Biochemist: The target is a helix-turn-helix domain-containing protein from Bifidobacterium, and the site spans several helices and two loops. The binder is an antibody Fv.

Target: MDSMKYSATVAKRVDKALSSAKFSVSEASEKSGIPRVTLTRRLRYPASSPFTVRELHQIAEAIGCDVSEFFIRDKKS

Starting binder: VH: QVQLKESGPGLVAPSQSLSITCTVSGFSLTRYNISWIRQPPGKGLEWLGVIYLKSGGSYNSAFLSRLSISKDNSKSQVFLKMNSLQTDDTAIYYCVRLEGPGYDVWGAGTTVTVSS VL: DVLMTQTPLSLPVSLGDQASISCRSSQSLDKDDIHNHLEWYLQKPGQSPQLLIYKVSNRASGVPDRFSGSGSGTDFTLKINRVEAEDLGLYYCFQANSRPWTFGGGTKLEIK

Co-folded model of the target and the binder:
Amino acid sequence: MDSMKYSATVAKRVDKALSSAKFSVSEASEKSGIPRVTLTRRLRYPASSPFTVRELHQIAEAIGCDVSEFFIRDKKS
Amino acid sequence: QVQLKESGPGLVAPSQSLSITCTVSGFSLTRYNISWIRQPPGKGLEWLGVIYLKSGGSYNSAFLSRLSISKDNSKSQVFLKMNSLQTDDTAIYYCVRLEGPGYDVWGAGTTVTVSS
Amino acid sequence: DVLMTQTPLSLPVSLGDQASISCRSSQSLDKDDIHNHLEWYLQKPGQSPQLLIYKVSNRASGVPDRFSGSGSGTDFTLKINRVEAEDLGLYYCFQANSRPWTFGGGTKLEIK
């Protein structure tokens, strides 16, 4: 998986986690400290505006989940 | 089978504290958020709060000073504590599983009556 | 707090009729969010509530296709195409877009 597809997959997992915990983008922004415009860009355009590791940690803390949920697990060989 | 079961005191005197235990089965508290929702007699539903997977929660601001929600993942239990009960806290109290679609599985509820 | 106002409060119908329930919010539910968590619940007599509709228009698992949801902004509607006897009870709209999350006051669907 190339890095742009990886970033898009991470953003889809963040979006799913926000939806499952019933966080609006505005609430997630407020609680995580990530500006709303930035968070929206990460979710809508993840290839050109990917989440940083710091931002993923901030979101996980804000919505009470484990940050590992956002990363793609390696397949067993 | 997914199930939530509330266990509470039934009758509580005014000014005392309420403690309700929700025991879940068929799923892990490490994978699903849990909310408390109540329904006063002859009235609508009222959201009290949610407890998240790992840590933290969110409470209805109307109850913030007297409500706490906690859990023990290893015992599959979620706890509601509410202080300073008044007669208008009489209600059916539900614990409810939160999923991406919404509140997909509800407990049967436990009736709490606040009366002298 | 977001106030959710349901109309009508009581809706008597004959079996086979179409029923329509309105839910209005005191502020826009989809102004600032990618997801709109506007939901509908049915509480049948003597039962706990059950999820019918989520994200405005999606039917929950096992919900018949005679139920449909629509709307945007502040104005949302639940429709039941051909009412059956098992549809009796209290219908609640619910918003999970802004904390505290709030229910509407309820609409009682009753058969004439």

Structural biologist: Every structure and outcome here is a computational prediction, not an assay result. Numbering runs sequentially along each chain. Binder residues are labelled heavy or light; all others are the target's.

Biochemist: Heavy Lys54 bonds backbone to backbone with Gly64, touches Cys65 and forms a salt bridge with Asp66. Would heavy Lys54Arg bind more weakly or more strongly?

Structural biologist: Probably neither; predicted binding is roughly equal. Arginine trades the salt bridge for a hydrogen bond to the Cys65 backbone, perhaps an even exchange. Only improvements enter the parent sequence, our best design so far, so lysine stays.

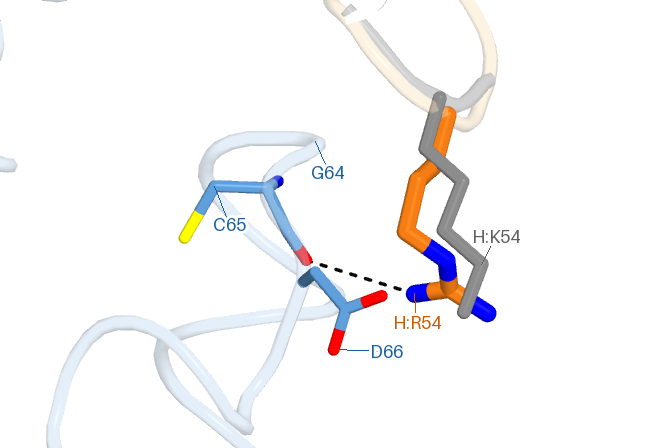
Heavy Lys54Arg, old side chain gray and new orange, with target Gly64, Cys65 and Asp66 in blue. Dashes in these pictures mark polar contacts in a single prediction; the discussion ignores those that don't recur across predictions.

Biochemist: Heavy Gly57 grazes Lys31. Is heavy Gly57Ser predicted to bind more strongly?

Structural biologist: No, it appears comparable. Serine finds no lasting contact, so it seems to add nothing.

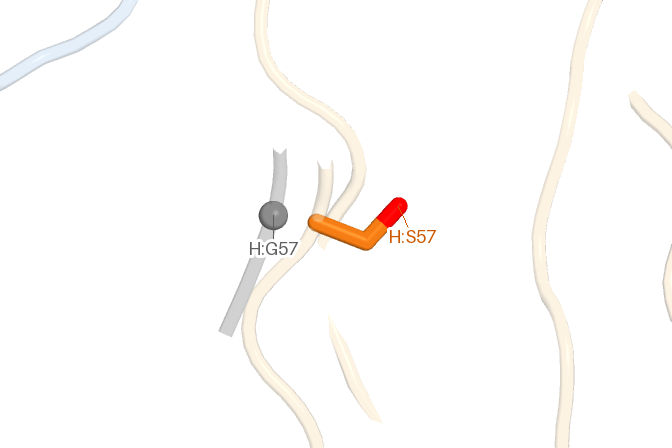
Heavy Gly57Ser, with no target residue close enough to draw.

Biochemist: Light Arg99 pairs with Glu27, lies against Phe23 and bonds to the Lys22 backbone. How would binding shift with light Arg99Ser?

Structural biologist: It is predicted to weaken. This variant cannot be placed reliably, but short, neutral serine presumably cannot replace the salt bridge.

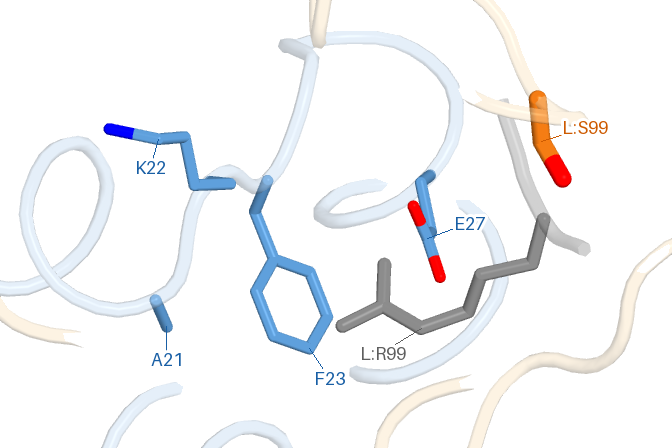
Light Arg99Ser with target Ala21, Lys22, Phe23 and Glu27.

Biochemist: The heavy Gly100 backbone and light His37 both hydrogen-bond to Lys22, and the histidine also touches Ser19. Does heavy Gly100Ala with light His37Tyr enhance binding?

Structural biologist: Yes, predicted binding improves greatly, and both join the parent sequence. Alanine adds contact with Lys16 and a backbone bond to Ser20. Tyrosine reaches Phe23 and bonds to its backbone. The larger residues probably fill the space around Lys22 better, though neither can be credited alone.

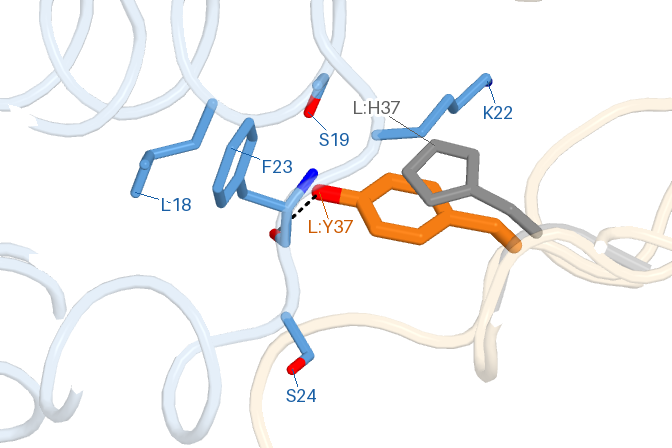
Light His37Tyr with target Ser19, Lys22 and Phe23.

Biochemist: Light Tyr37 now covers Ser19, Lys22 and Phe23, light Ala96 touches Lys22, and heavy Arg31 has no stable contact. Do heavy Arg31Lys, light Tyr37Val and light Ala96His together improve or worsen binding?

Structural biologist: They worsen it sharply in the prediction. Histidine still touches Lys22, but valine only brushes Ser24, and heavy Ala100 loses its bond to Lys22. Removing the aromatic ring is a plausible cause, although the other mutations may contribute.

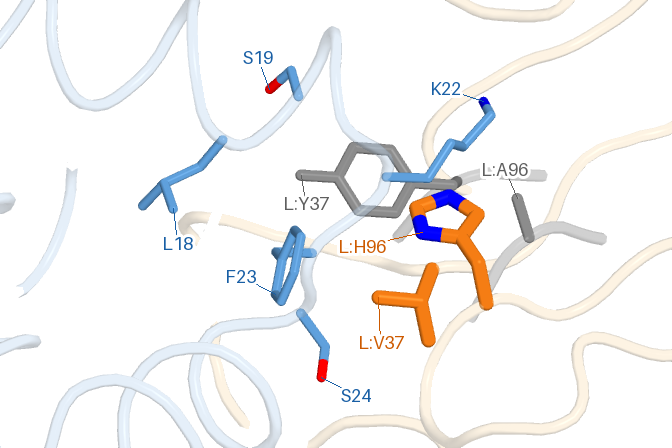
Light Tyr37Val and light Ala96His with target Ser19, Lys22, Phe23 and Ser24.

Biochemist: Heavy Lys54 lies along Gly64 to Asp66, light Asp33 bonds through its backbone to Arg44, and light Asn97 skims Ser24 and Glu27. Should I expect better or worse binding from heavy Lys54Arg, light Asp33Glu and light Asn97Gln?

Structural biologist: Better, as modelled, and all three are kept. Arginine forms a salt bridge with Asp66, glutamate hydrogen-bonds to Ser26 and the Val25 and Ser26 backbones, and glutamine engages Ser24. Heavy Lys54Arg alone is neutral in the starting design, so the longer light-chain residues may matter more.

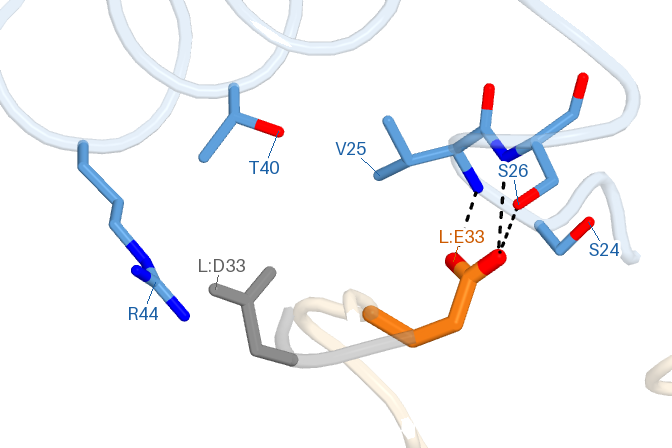
Light Asp33Glu with target Ser24, Val25, Ser26 and Arg44.

Biochemist: Heavy Tyr52 rests on Phe23, Ile63 and Gly64, while light Ala96 and light Trp101 touch Lys22. Would heavy Tyr52Met, light Ala96Trp and light Trp101Tyr make binding weaker or stronger?

Structural biologist: Probably neither; the predictions are roughly equal, so the parent sequence stands. Methionine covers the same patch, tryptophan spreads across Ser19 and Lys22 to Ser24, and tyrosine bonds to the Lys22 backbone. Lost bonds from heavy Ala100 to Lys22 and light Glu33 to Val25 may offset those gains.

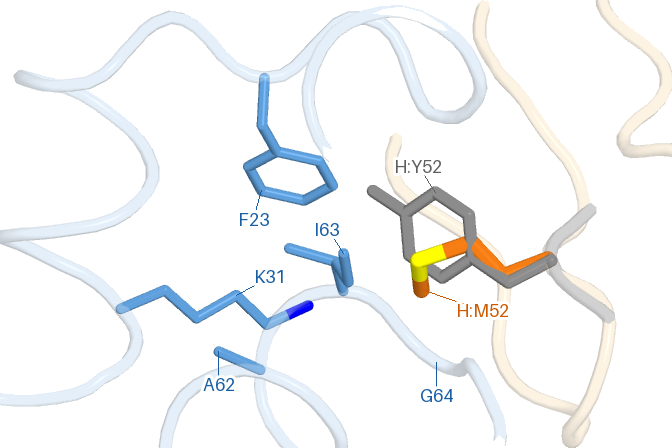
Heavy Tyr52Met with target Phe23, Ile63 and Gly64.

Biochemist: Light Tyr37 bonds to Ser19 and the Phe23 backbone, and light Gln97 holds Ser24. Is the variant with light Tyr37His and light Gln97Asn predicted to bind more strongly?

Structural biologist: No, it appears far weaker. Histidine bonds to Lys22 but misses Phe23, asparagine lets go of Ser24, and heavy Tyr52 loses Ile63 and Gly64. The shorter pair seems unable to span this loop.

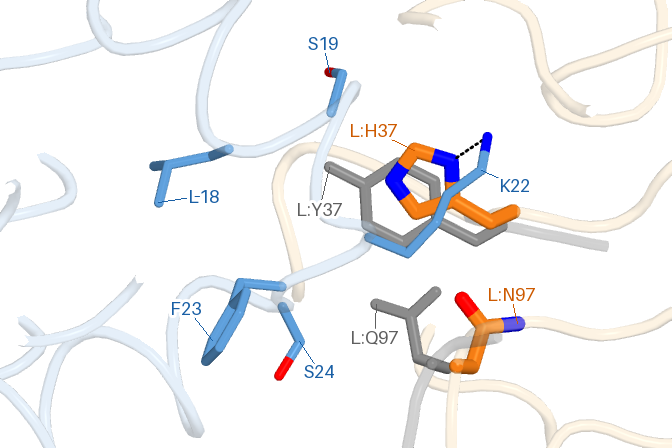
Light Tyr37His and light Gln97Asn with target Ser19, Lys22, Phe23 and Ser24.

Biochemist: Light Asp32 touches Arg36, light Glu33 holds Ser24 to Ser26, and light Ser98 grazes Glu27. How would binding shift with light Asp32Leu, light Glu33Met and light Ser98Asn?

Structural biologist: It is predicted to weaken greatly. Leucine only brushes Thr40 and Arg44, and the other two find no stable partner. Losing the glutamate may matter most, since a carboxylate suits the exposed backbone amides at a helix's start, but this variant does not isolate it.

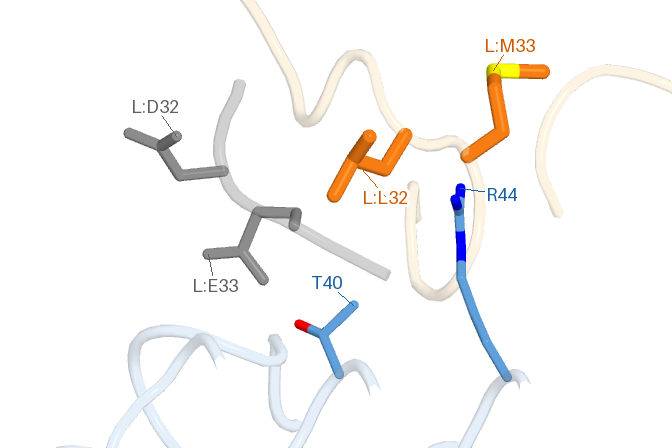
Light Glu33Met and light Asp32Leu with target Thr40 and Arg44, the old binder overlaid on the new pose.

Biochemist: Heavy Glu99 hydrogen-bonds to Ser20, and light Ser98 skims Glu27. Does heavy Glu99Tyr with light Ser98Arg enhance binding?

Structural biologist: No, computed binding is essentially unaltered. Tyrosine leans on Lys16 and Ser20, perhaps compensating for the lost hydrogen bond, while arginine hardly reaches Ser26 and Glu27.

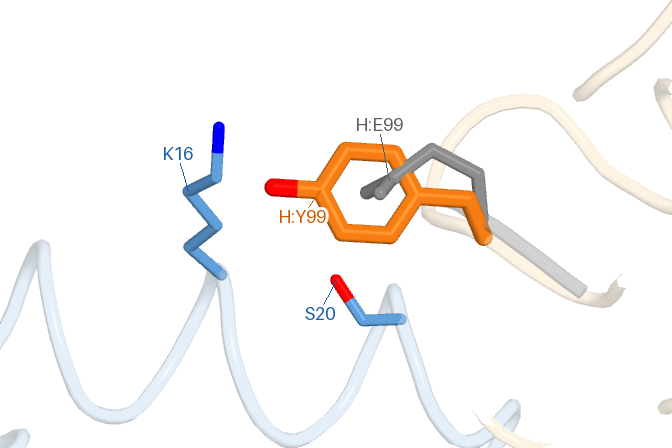
Heavy Glu99Tyr with target Lys16 and Ser20.

Biochemist: Light Ala96 sits against Lys22. Can you tell me whether light Ala96Ser improves or worsens binding?

Structural biologist: It worsens predicted binding. Serine still touches Lys22, but light Ile34 loses Thr40 and Leu43, and light Tyr37 loses its Phe23 bond. Since tryptophan is tolerated here in combination, polarity seems a likelier problem than size.

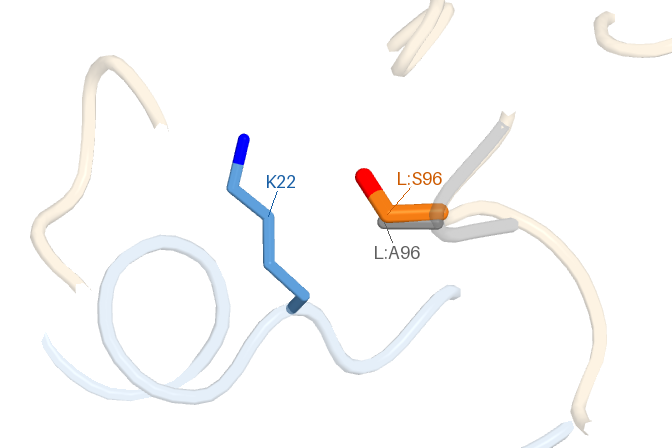
Light Ala96Ser with target Lys22.

Biochemist: Heavy Ser58 makes no lasting contact. If I ordered heavy Ser58Asp, should I expect better or worse binding?

Structural biologist: Better, by prediction, and it enters the parent sequence. Aspartate forms a salt bridge with Lys31. That new charge pair apparently outweighs losing the light Tyr37 contacts with Phe23 and the light Lys55 bond to Ser19.

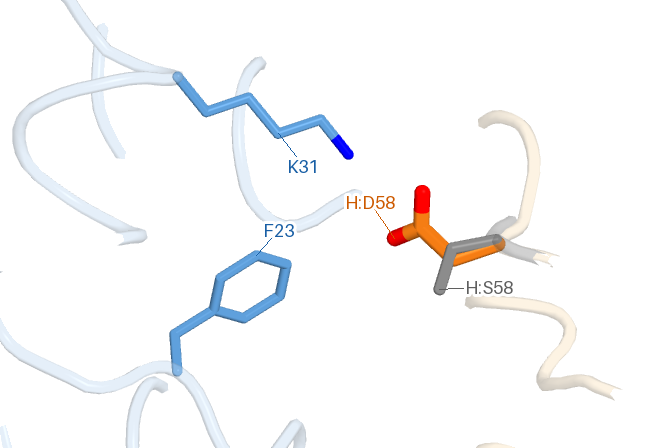
Heavy Ser58Asp with target Phe23 and Lys31.

Biochemist: Heavy Leu53 pairs backbones with Gly64 and touches Cys65, and light Asp32 meets Arg36. Would heavy Leu53Thr with light Asp32Gly bind more weakly or more strongly?

Structural biologist: Probably neither; modelled binding is about equal. Threonine makes only glancing contact, but heavy Ser55 picks up a backbone bond to Gly64, and the new glycine's backbone bonds to Arg36. These main-chain contacts may compensate.

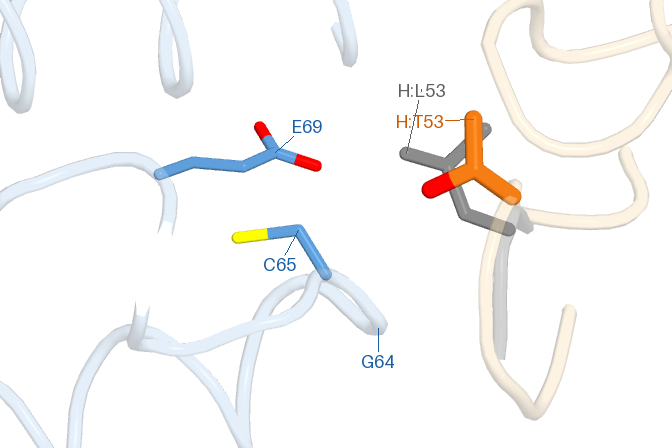
Heavy Leu53Thr with target Gly64, Cys65 and Glu69.

Biochemist: Light Arg99 bonds to the Ala21 and Lys22 backbones, touches Phe23 and pairs with Glu27. Is light Arg99Leu predicted to bind more strongly?

Structural biologist: No, it appears weaker. Leucine makes no stable contact, and although the heavy chain gains salt bridges elsewhere, it loses backbone bonds to Gly64. As with serine, arginine's charge and hydrogen bonding are probably missed.

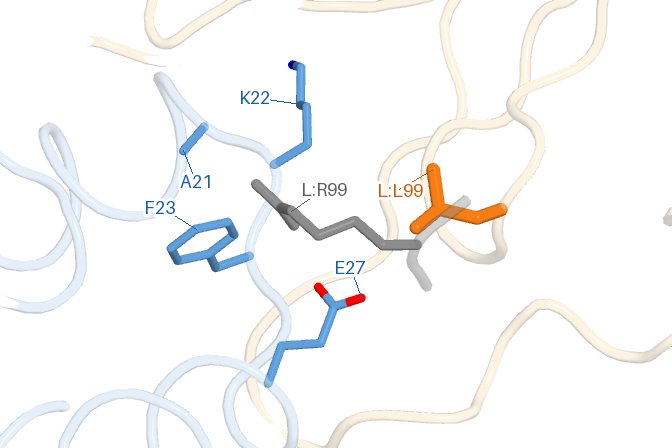
Light Arg99Leu with target Ala21, Lys22, Phe23 and Glu27.

Biochemist: Light Ser98 only grazes Glu27. How would binding shift with light Ser98Lys?

Structural biologist: It is not expected to shift, so serine stays. Lysine also just brushes Glu27 without forming a salt bridge, which may be why its charge adds nothing.

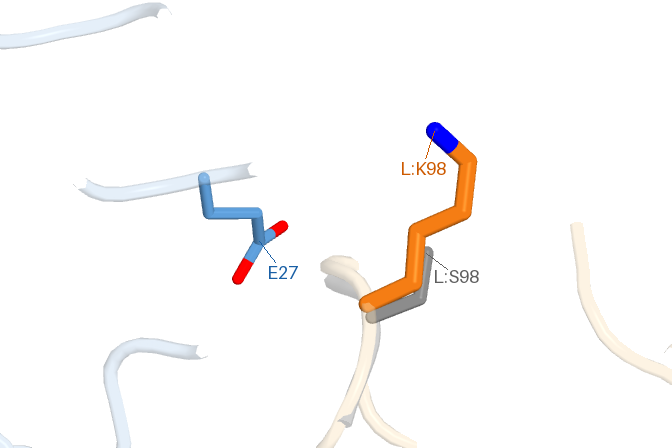
Light Ser98Lys with target Glu27.

Biochemist: Which design comes out best overall?

Structural biologist: The one carrying heavy Lys54Arg, Ser58Asp and Gly100Ala with light Asp33Glu, His37Tyr and Asn97Gln. It is predicted to bind far better than the start, with a confidently modelled interface.

Final binder: VH: QVQLKESGPGLVAPSQSLSITCTVSGFSLTRYNISWIRQPPGKGLEWLGVIYLRSGGDYNSAFLSRLSISKDNSKSQVFLKMNSLQTDDTAIYYCVRLEAPGYDVWGAGTTVTVSS VL: DVLMTQTPLSLPVSLGDQASISCRSSQSLDKDEIHNYLEWYLQKPGQSPQLLIYKVSNRASGVPDRFSGSGSGTDFTLKINRVEAEDLGLYYCFQAQSRPWTFGGGTKLEIK

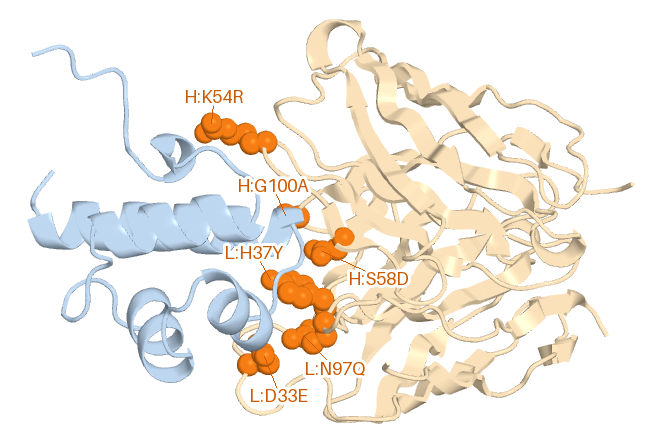
The final complex, target pale blue and binder pale orange, with side chains that differ from the start as orange spheres.

Biochemist: So what does this target want from a binder?

Structural biologist: The predictions favor surrounding Lys22 with an acid at light 39, aromatics at light 37 and 101, nonpolar residues at light 96 and heavy 98, and backbone bonds from heavy Ala100 and heavy Pro101. They favor enough reach to hold Ser19 and Ser24 to Ser26, supplied by light Tyr37, light Gln97 and light Glu33, though each arrives alongside other mutations.

Single mutations support two charge pairs: light Arg99 with Glu27, and heavy Asp58 with Lys31. The models also keep a large hydrophobic side chain at heavy 52 against Phe23 and Ile63, with backbone pairing to Gly64 nearby.

They disfavor serine or leucine at light 99, serine at light 96, and combinations that shrink light 37 or make light 32 and 33 hydrophobic. Positive charge at light 98 brings no predicted gain.